Mutating an antibody Fv against Synechocystis sll1735

The target was the uncharacterized protein sll1735 from Synechocystis sp.

Target sequence: MPNIVEIAVSDERFSTLVTAVTAANLVDVLQSPGPFTVFAPTDTAFAKLPPGTITTLVQNIPQLARILTYHVVAGKFTQADLCRLSTVDSVEGSPIAIDCTEGFEVKNATVIIPDIEADNGIIHVIDNVILMG

Starting Fv, numbered sequentially along each chain: VH: QVQLVQSGAEVKKPGSSVKVSCKASGGIFSSDIISWVRQAPGQGLEYLGYIVIKFDVERYNQKFKGRVTITADKSTSTAYMELSSLRSEDTAVYYCARTLYYGGSYSPLGYWGQGTMVTVSS VL: DVVMTQSPLSLPVTLGQPASISCRSSQSLVDGFGSYDLYWFQQRPGQSPRRLIYKASNRASGVPDRFSGSGSGTDFTLKISRVEAEDVGVYYCMQDLDGLPTFGQGTKLEIK

All the structures and changes in binding below came from computation, and none was measured.

Mutant 1. The mutations were F to L at position H:55, V to Y at H:57 and F to V at L:33 (H: and L: mark the antibody's heavy and light chains, and target residues have no prefix). H:F55 had rested on T16, T19, I54 and V58, H:V57 on T55, V58 and Q59, and L:F33 on L26, V29, T69 and V91. Relative to the starting design, the mutant was predicted to be a far poorer binder. It could not be placed reliably on the target, but shrinking two aromatics while enlarging a well-packed valine plausibly spoiled the fit.

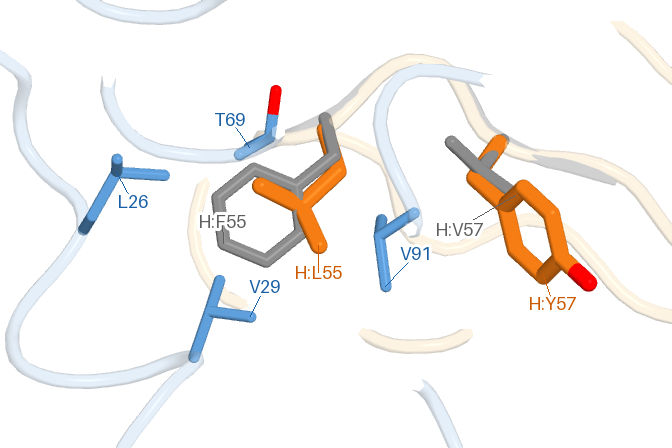
H:F55 to L and H:V57 to Y, with the old binder overlaid on the new pose, old side chains in gray, new ones in orange and target residues L26, V29, T69 and V91 in blue. Only one of the repeated predictions is pictured each time, with dashes for its possible hydrogen bonds; the discussion ignores those that don't recur across predictions.

Mutant 2. This combined K to S at position H:54, F to N at L:33 and D to F at L:37. H:K54 had hydrogen-bonded to S15 and lain along T16 and T19, L:F33 had covered the patch around V29, and L:D37 had grazed N25. The computed binding call was a large loss, so the starting design stayed. No trustworthy pose emerged, though a polar asparagine probably suited that largely hydrophobic patch poorly.

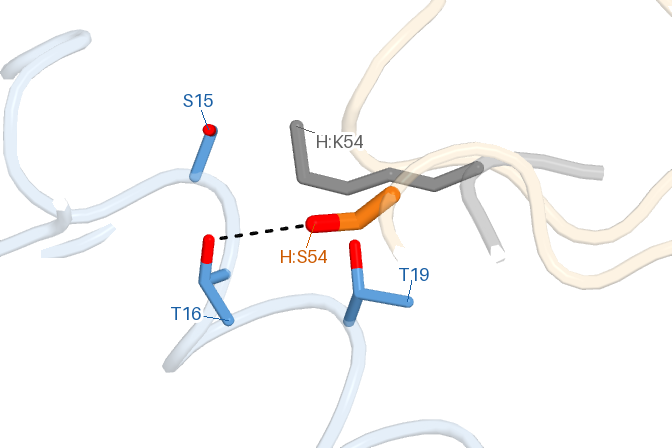
H:K54 to S, with target residues S15, T16 and T19.

Mutant 3. Next came S to T at position H:31, I to M at H:33 and K to Y at H:54. H:S31 had brushed T19, H:I33 had sat against T22 and A23, and H:K54 had bonded to S15. The prediction for this set: a worse binder. H:Y54 hydrogen-bonded to T16 instead, H:T31 still only brushed T19, and H:M33 hardly reached A23. Flexible methionine may have fitted the helix surface less snugly than branched isoleucine. H:Y101 also lost V5 and Q31, and new contacts at V58 and Q59 apparently did not compensate.

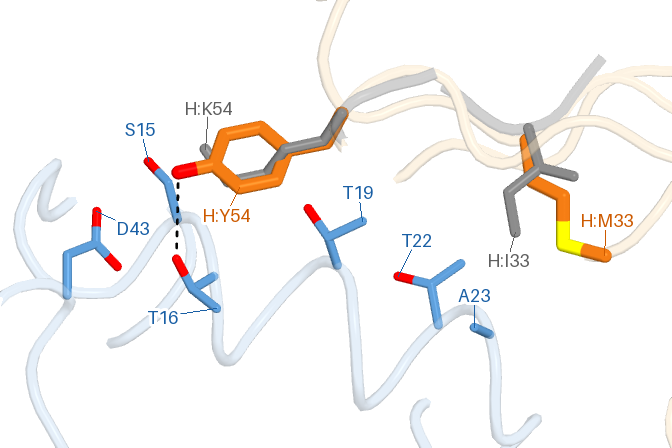
H:K54 to Y and H:I33 to M, with target residues S15, T16, T19, T22 and A23.

Mutant 4. This carried G to S at positions H:103 and H:104, plus D to N at L:96. H:G103 had made no lasting contact, H:G104 had skimmed E6, and L:D96 had hydrogen-bonded to N25. Affinity was estimated to be higher than that of the starting design, and this became the running best. The new side chains did little directly, with H:S103 just reaching Q31 and L:N96 just reaching N25. Elsewhere, H:Y50 bonded to the V58 backbone, the H:E58 backbone bonded to Q59, and H:R59 settled against Q59. The serines may have restrained the CDR-H3 loop, but no single mutation could be credited.

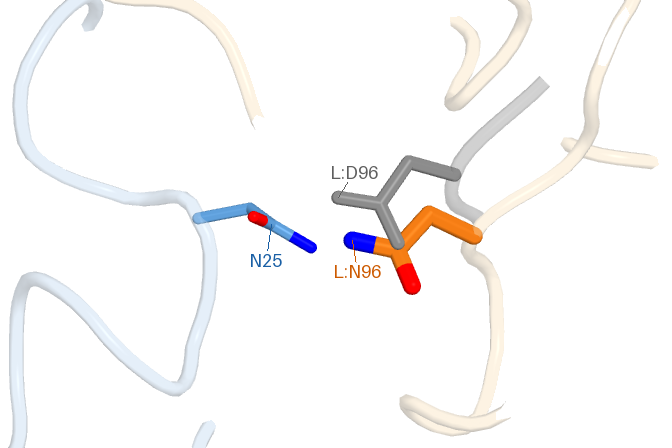
L:D96 to N, with target residue N25.

Mutant 5. CDR-L1 received G to F at position L:32, F to L at L:33 and Y to D at L:36. L:G32 had grazed V91, L:F33 had contacted L26, V29, F36, T69 and V91, and L:Y36 had no steady partner. Relative to the running best, these made the Fv a poorer binder in the prediction. L:F32 reached A65 and T69, but L:L33 kept only V29, and the contacts that H:Y50, H:E58 and H:R59 had just acquired disappeared. The added bulk may have displaced the neighboring leucine.

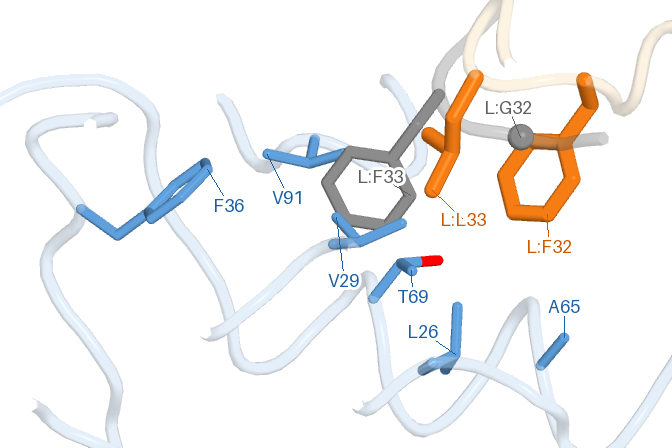
L:F33 to L and L:G32 to F, with target residues L26, V29, F36, A65, T69 and V91.

Mutant 6. The mutations were Y to F at position H:50, K to Q at H:54 and Y to I at L:39. H:Y50 had bonded to the V58 backbone and H:K54 to S15, while L:Y39 had lightly touched N25. The predicted binding call was a loss. H:F50 still leaned on V58 but lacked the hydroxyl for a hydrogen bond, one likely cost. H:Q54 bonded to S15 and T19 but left T16, and L:I39 made no stable contact.

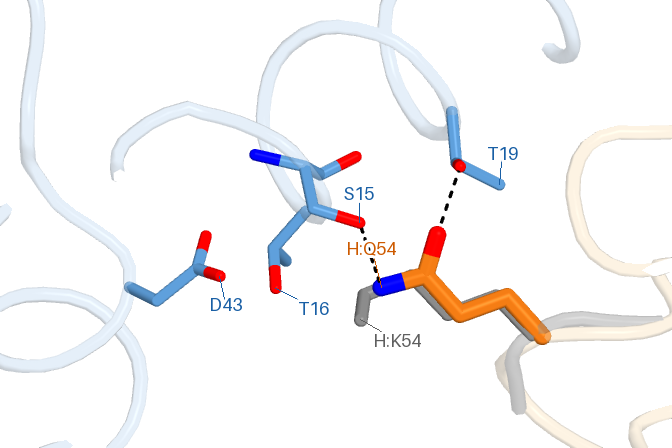
H:K54 to Q, with target residues S15, T16, T19 and D43.

Mutant 7. This joined G to M at position L:32, F to L at L:33 and L to F at L:97. L:G32 and L:L97 had made glancing contact with V91 and P62 respectively, and L:F33 had filled the V29 patch. The computed result: a much worse binder. The pose was too uncertain to read contacts from. As in mutant 5, a large side chain at L:32 may have crowded the loop, although both mutants also changed L:33.

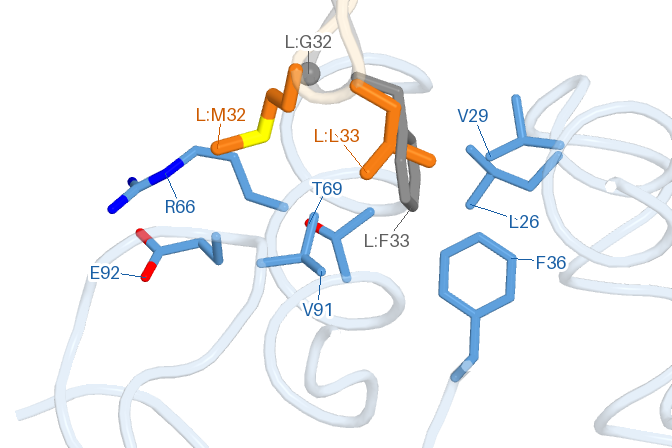
L:F33 to L and L:G32 to M, with target residues including L26, V29, F36, T69 and V91.

Mutant 8. Here R to S at position H:59 was paired with D to V at L:98. H:R59 had lain against Q59, and L:D98 against P62. Predicted affinity fell sharply relative to the running best. Neither replacement held on to the target, and H:Y106 traded D28 for T22. The original pair may have supported this edge of the interface, though the modest contact changes did not fully explain so large a drop.

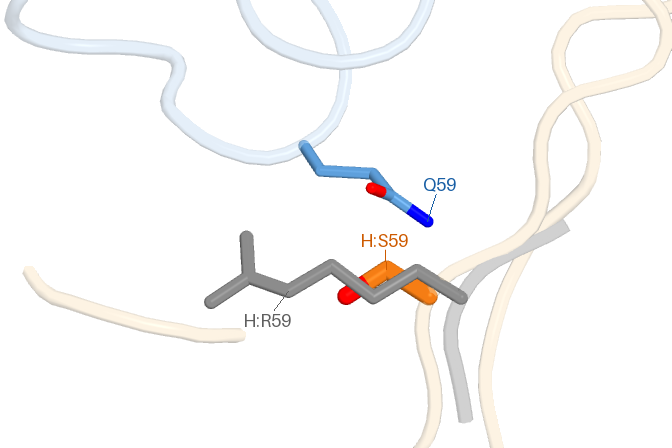
H:R59 to S, with target residue Q59.

Mutant 9. The heavy chain took V to T at position H:52, L to M at H:100 and P to L at H:108. All had been marginal contacts, H:V52 with T19 and V58, H:L100 with T22 and H:P108 with N25. Relative to the running best, the mutant was modelled as a poorer binder. H:T52 no longer reached V58, H:M100 left T22, and H:Y50, H:E58 and H:R59 let go of V58 and Q59. The original residues perhaps mattered more for loop shape than for direct contact.

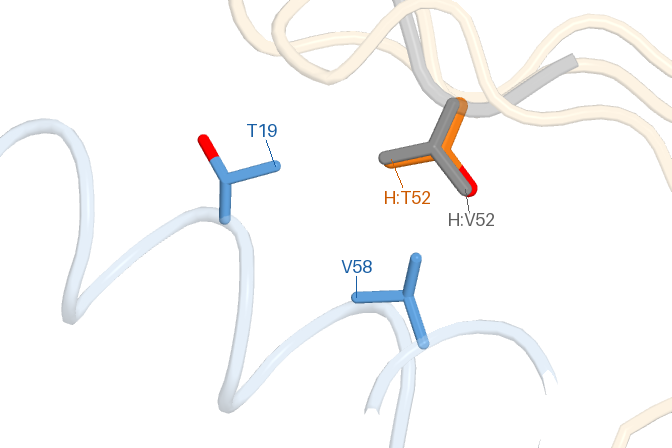
H:V52 to T, with target residues T19 and V58.

Mutant 10. This had S to R at position H:31 and D to E at L:31. H:S31 had only skimmed S15 and T19, and L:D31 had no regular partner. The computed binding call was a gain, and both mutations were carried into the running best. H:R31 formed a salt bridge with E12, bonded to the V9 backbone and rested on S15, while L:E31 merely brushed V29. H:Y102 also picked up V9. Arginine's reach and positive charge looked the likelier cause, but the mutations were not tested separately.

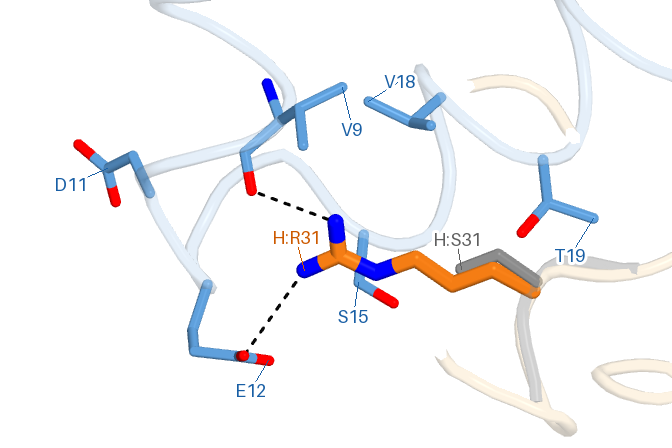
H:S31 to R, with target residues V9, D11, E12, S15, V18 and T19.

Mutant 11. The mutations were R to Y at position H:31 and Y to H at L:54. H:R31 had engaged V9, E12 and S15, and the framework residue L:Y54 had sat against D28. Affinity was estimated to be close to that of the running best, which was kept. H:Y31 retained only S15, L:H54 still met D28, and H:S103 gained hydrogen bonds to E6 and Q31. Either those bonds offset the lost salt bridge, or size at H:31 mattered more than charge.

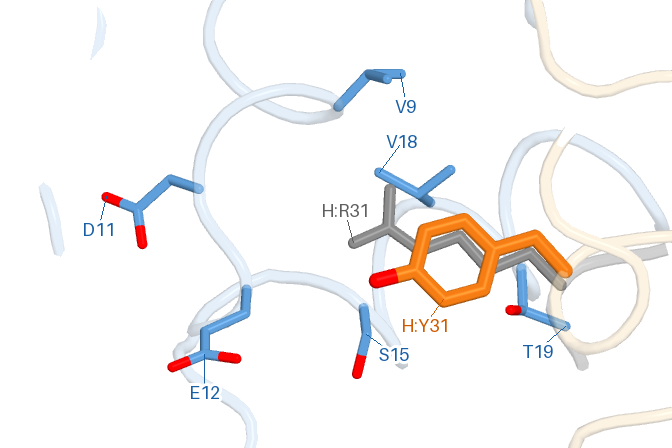
H:R31 to Y, with target residues V9, D11, E12, S15, V18 and T19.

Mutant 12. This combined V to I at position H:52, P to S at H:108 and F to L at L:33. H:V52 had contacted V58, H:P108 had grazed N25, and L:F33 had covered L26, V29, T69 and V91. The prediction: a worse binder. H:I52 and L:L33 kept their predecessors' partners, while H:S108 lost N25. H:Y50, H:E58 and H:R59 disengaged, as in mutant 9, which had also altered H:52 and H:108. A subtle change in how CDR-H2 was seated may have been responsible.

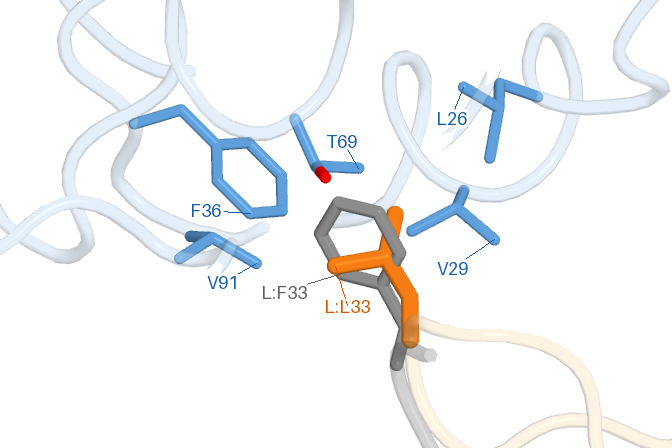
L:F33 to L, with target residues L26, V29, F36, T69 and V91.

Mutant 13. Here K to L at position H:54 came with F to L at L:33. The lysine had bonded to S15 and run alongside T16 and T19, and the phenylalanine had occupied the V29 patch. Modelled affinity fell far below that of the running best. Both leucines kept the same packing partners, but the bond from H:54 to S15 was gone, as were the contacts of H:Y50, H:E58 and H:R59. Those losses probably contributed, despite new bonds from H:R31 to S15 and the D11 backbone.

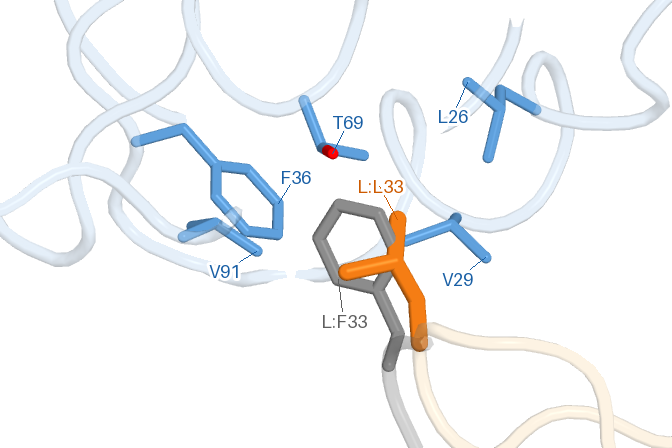
L:F33 to L, shown among target residues L26, V29, F36, T69 and V91.

Mutant 14. This carried L to T at position H:100, F to I at L:33 and N to T at L:96. H:L100 had brushed T22, L:N96 had brushed N25, and L:F33 had spanned L26, V29, T69 and V91. The mutant was predicted to be an equivalent binder, so the running best stood. L:I33 reached only V29 and V91, and CDR-H2 lost some of its hold on V58 and Q59. New hydrogen bonds from the L:T96 backbone to N25 and from H:Y101 to T22 may have balanced this.

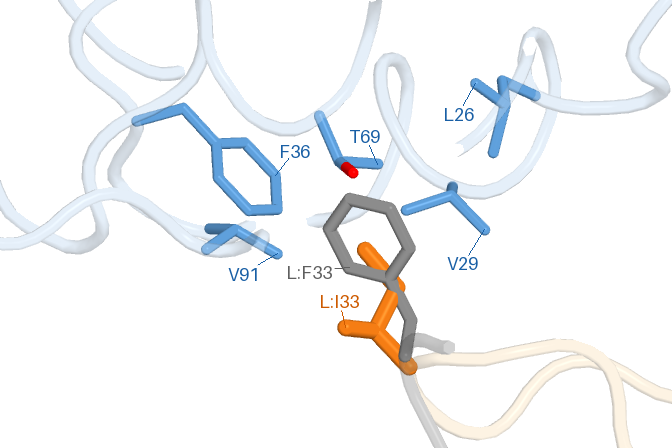
L:F33 to I, with target residues L26, V29, F36, T69 and V91.

Mutant 15. The mutations were K to L at position H:54, Y to G at H:102 and F to L at L:33. H:K54 had contacted S15, T16 and T19, H:Y102 had leaned on V9, and L:F33 had covered the V29 patch. The predicted binding call was a gain, making this the running best. H:L54 kept only T19 and L:L33 gave up L26, but CDR-H3 engaged differently. The H:G102 backbone bonded to T22, H:Y101 settled onto S15 and T19, and H:S104 took over D28 from H:Y106. Only the glycine separated this from mutant 13, so it earned the credit in this background. Removing the side chain probably let the loop backbone approach the helix.

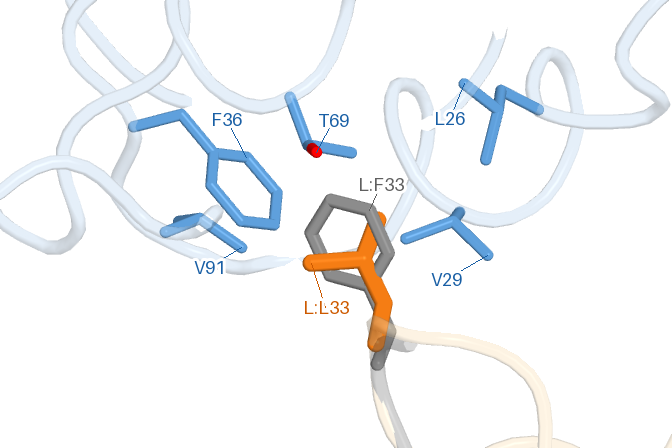
L:F33 to L, beside target residues L26, V29, F36, T69 and V91.

Mutant 16. This had Y to H at position H:50, G to Y at H:102 and K to N at L:55. H:Y50 had bonded to the V58 backbone and H:G102 to T22, while L:K55 had bonded to the N25 backbone and formed a salt bridge with D28. Relative to the running best, these made the Fv a far poorer binder in the prediction. The pose shifted, H:H50 and H:Y102 found no stable partners, and L:N55 scarcely reached D28. Restoring the tyrosine recreated the combination in mutant 13, and losing the salt bridge may have added to the cost.

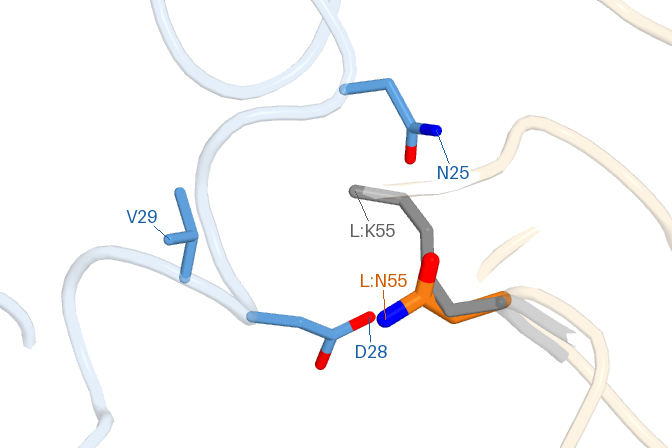
L:K55 to N, with target residues N25, D28 and V29.

The best design overall was mutant 15, which also carried the mutations of mutants 4 and 10 and was predicted to bind far better than the starting Fv.

Final sequence: VH: QVQLVQSGAEVKKPGSSVKVSCKASGGIFSRDIISWVRQAPGQGLEYLGYIVILFDVERYNQKFKGRVTITADKSTSTAYMELSSLRSEDTAVYYCARTLYGSSSYSPLGYWGQGTMVTVSS VL: DVVMTQSPLSLPVTLGQPASISCRSSQSLVEGLGSYDLYWFQQRPGQSPRRLIYKASNRASGVPDRFSGSGSGTDFTLKISRVEAEDVGVYYCMQNLDGLPTFGQGTKLEIK

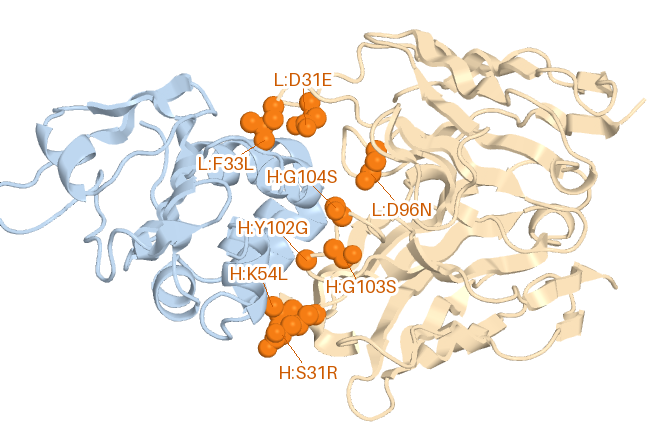
The whole final complex, with the target in pale blue, the binder in pale orange and side chains that differ from the start as orange spheres.

The predictions favored a binder lying close along the target helix from S15 to A23, with H:I33, H:F55 and H:Y101 supplying branched or aromatic surfaces. Glycine at H:102 was the one mutation whose benefit was isolated, and H:K54 was replaced without a predicted loss only in its presence. A large side chain appeared to suit H:31, whether arginine or tyrosine.

Around V58 and Q59, the favored arrangement kept tyrosine at H:50, compact valines at H:52 and H:57, and arginine at H:59. In the light chain it kept a positive L:K55 facing D28 and a sizeable hydrophobic residue at L:33 against V29 and V91, where phenylalanine, leucine or isoleucine could serve depending on the other mutations.

The predictions argued against bulk at L:32, valine or asparagine at L:33, replacing H:P108 or L:D98, and stripping the polar groups from H:Y50, H:R59 or L:K55. Each of these was tried only alongside other mutations, so its individual cost remained an inference.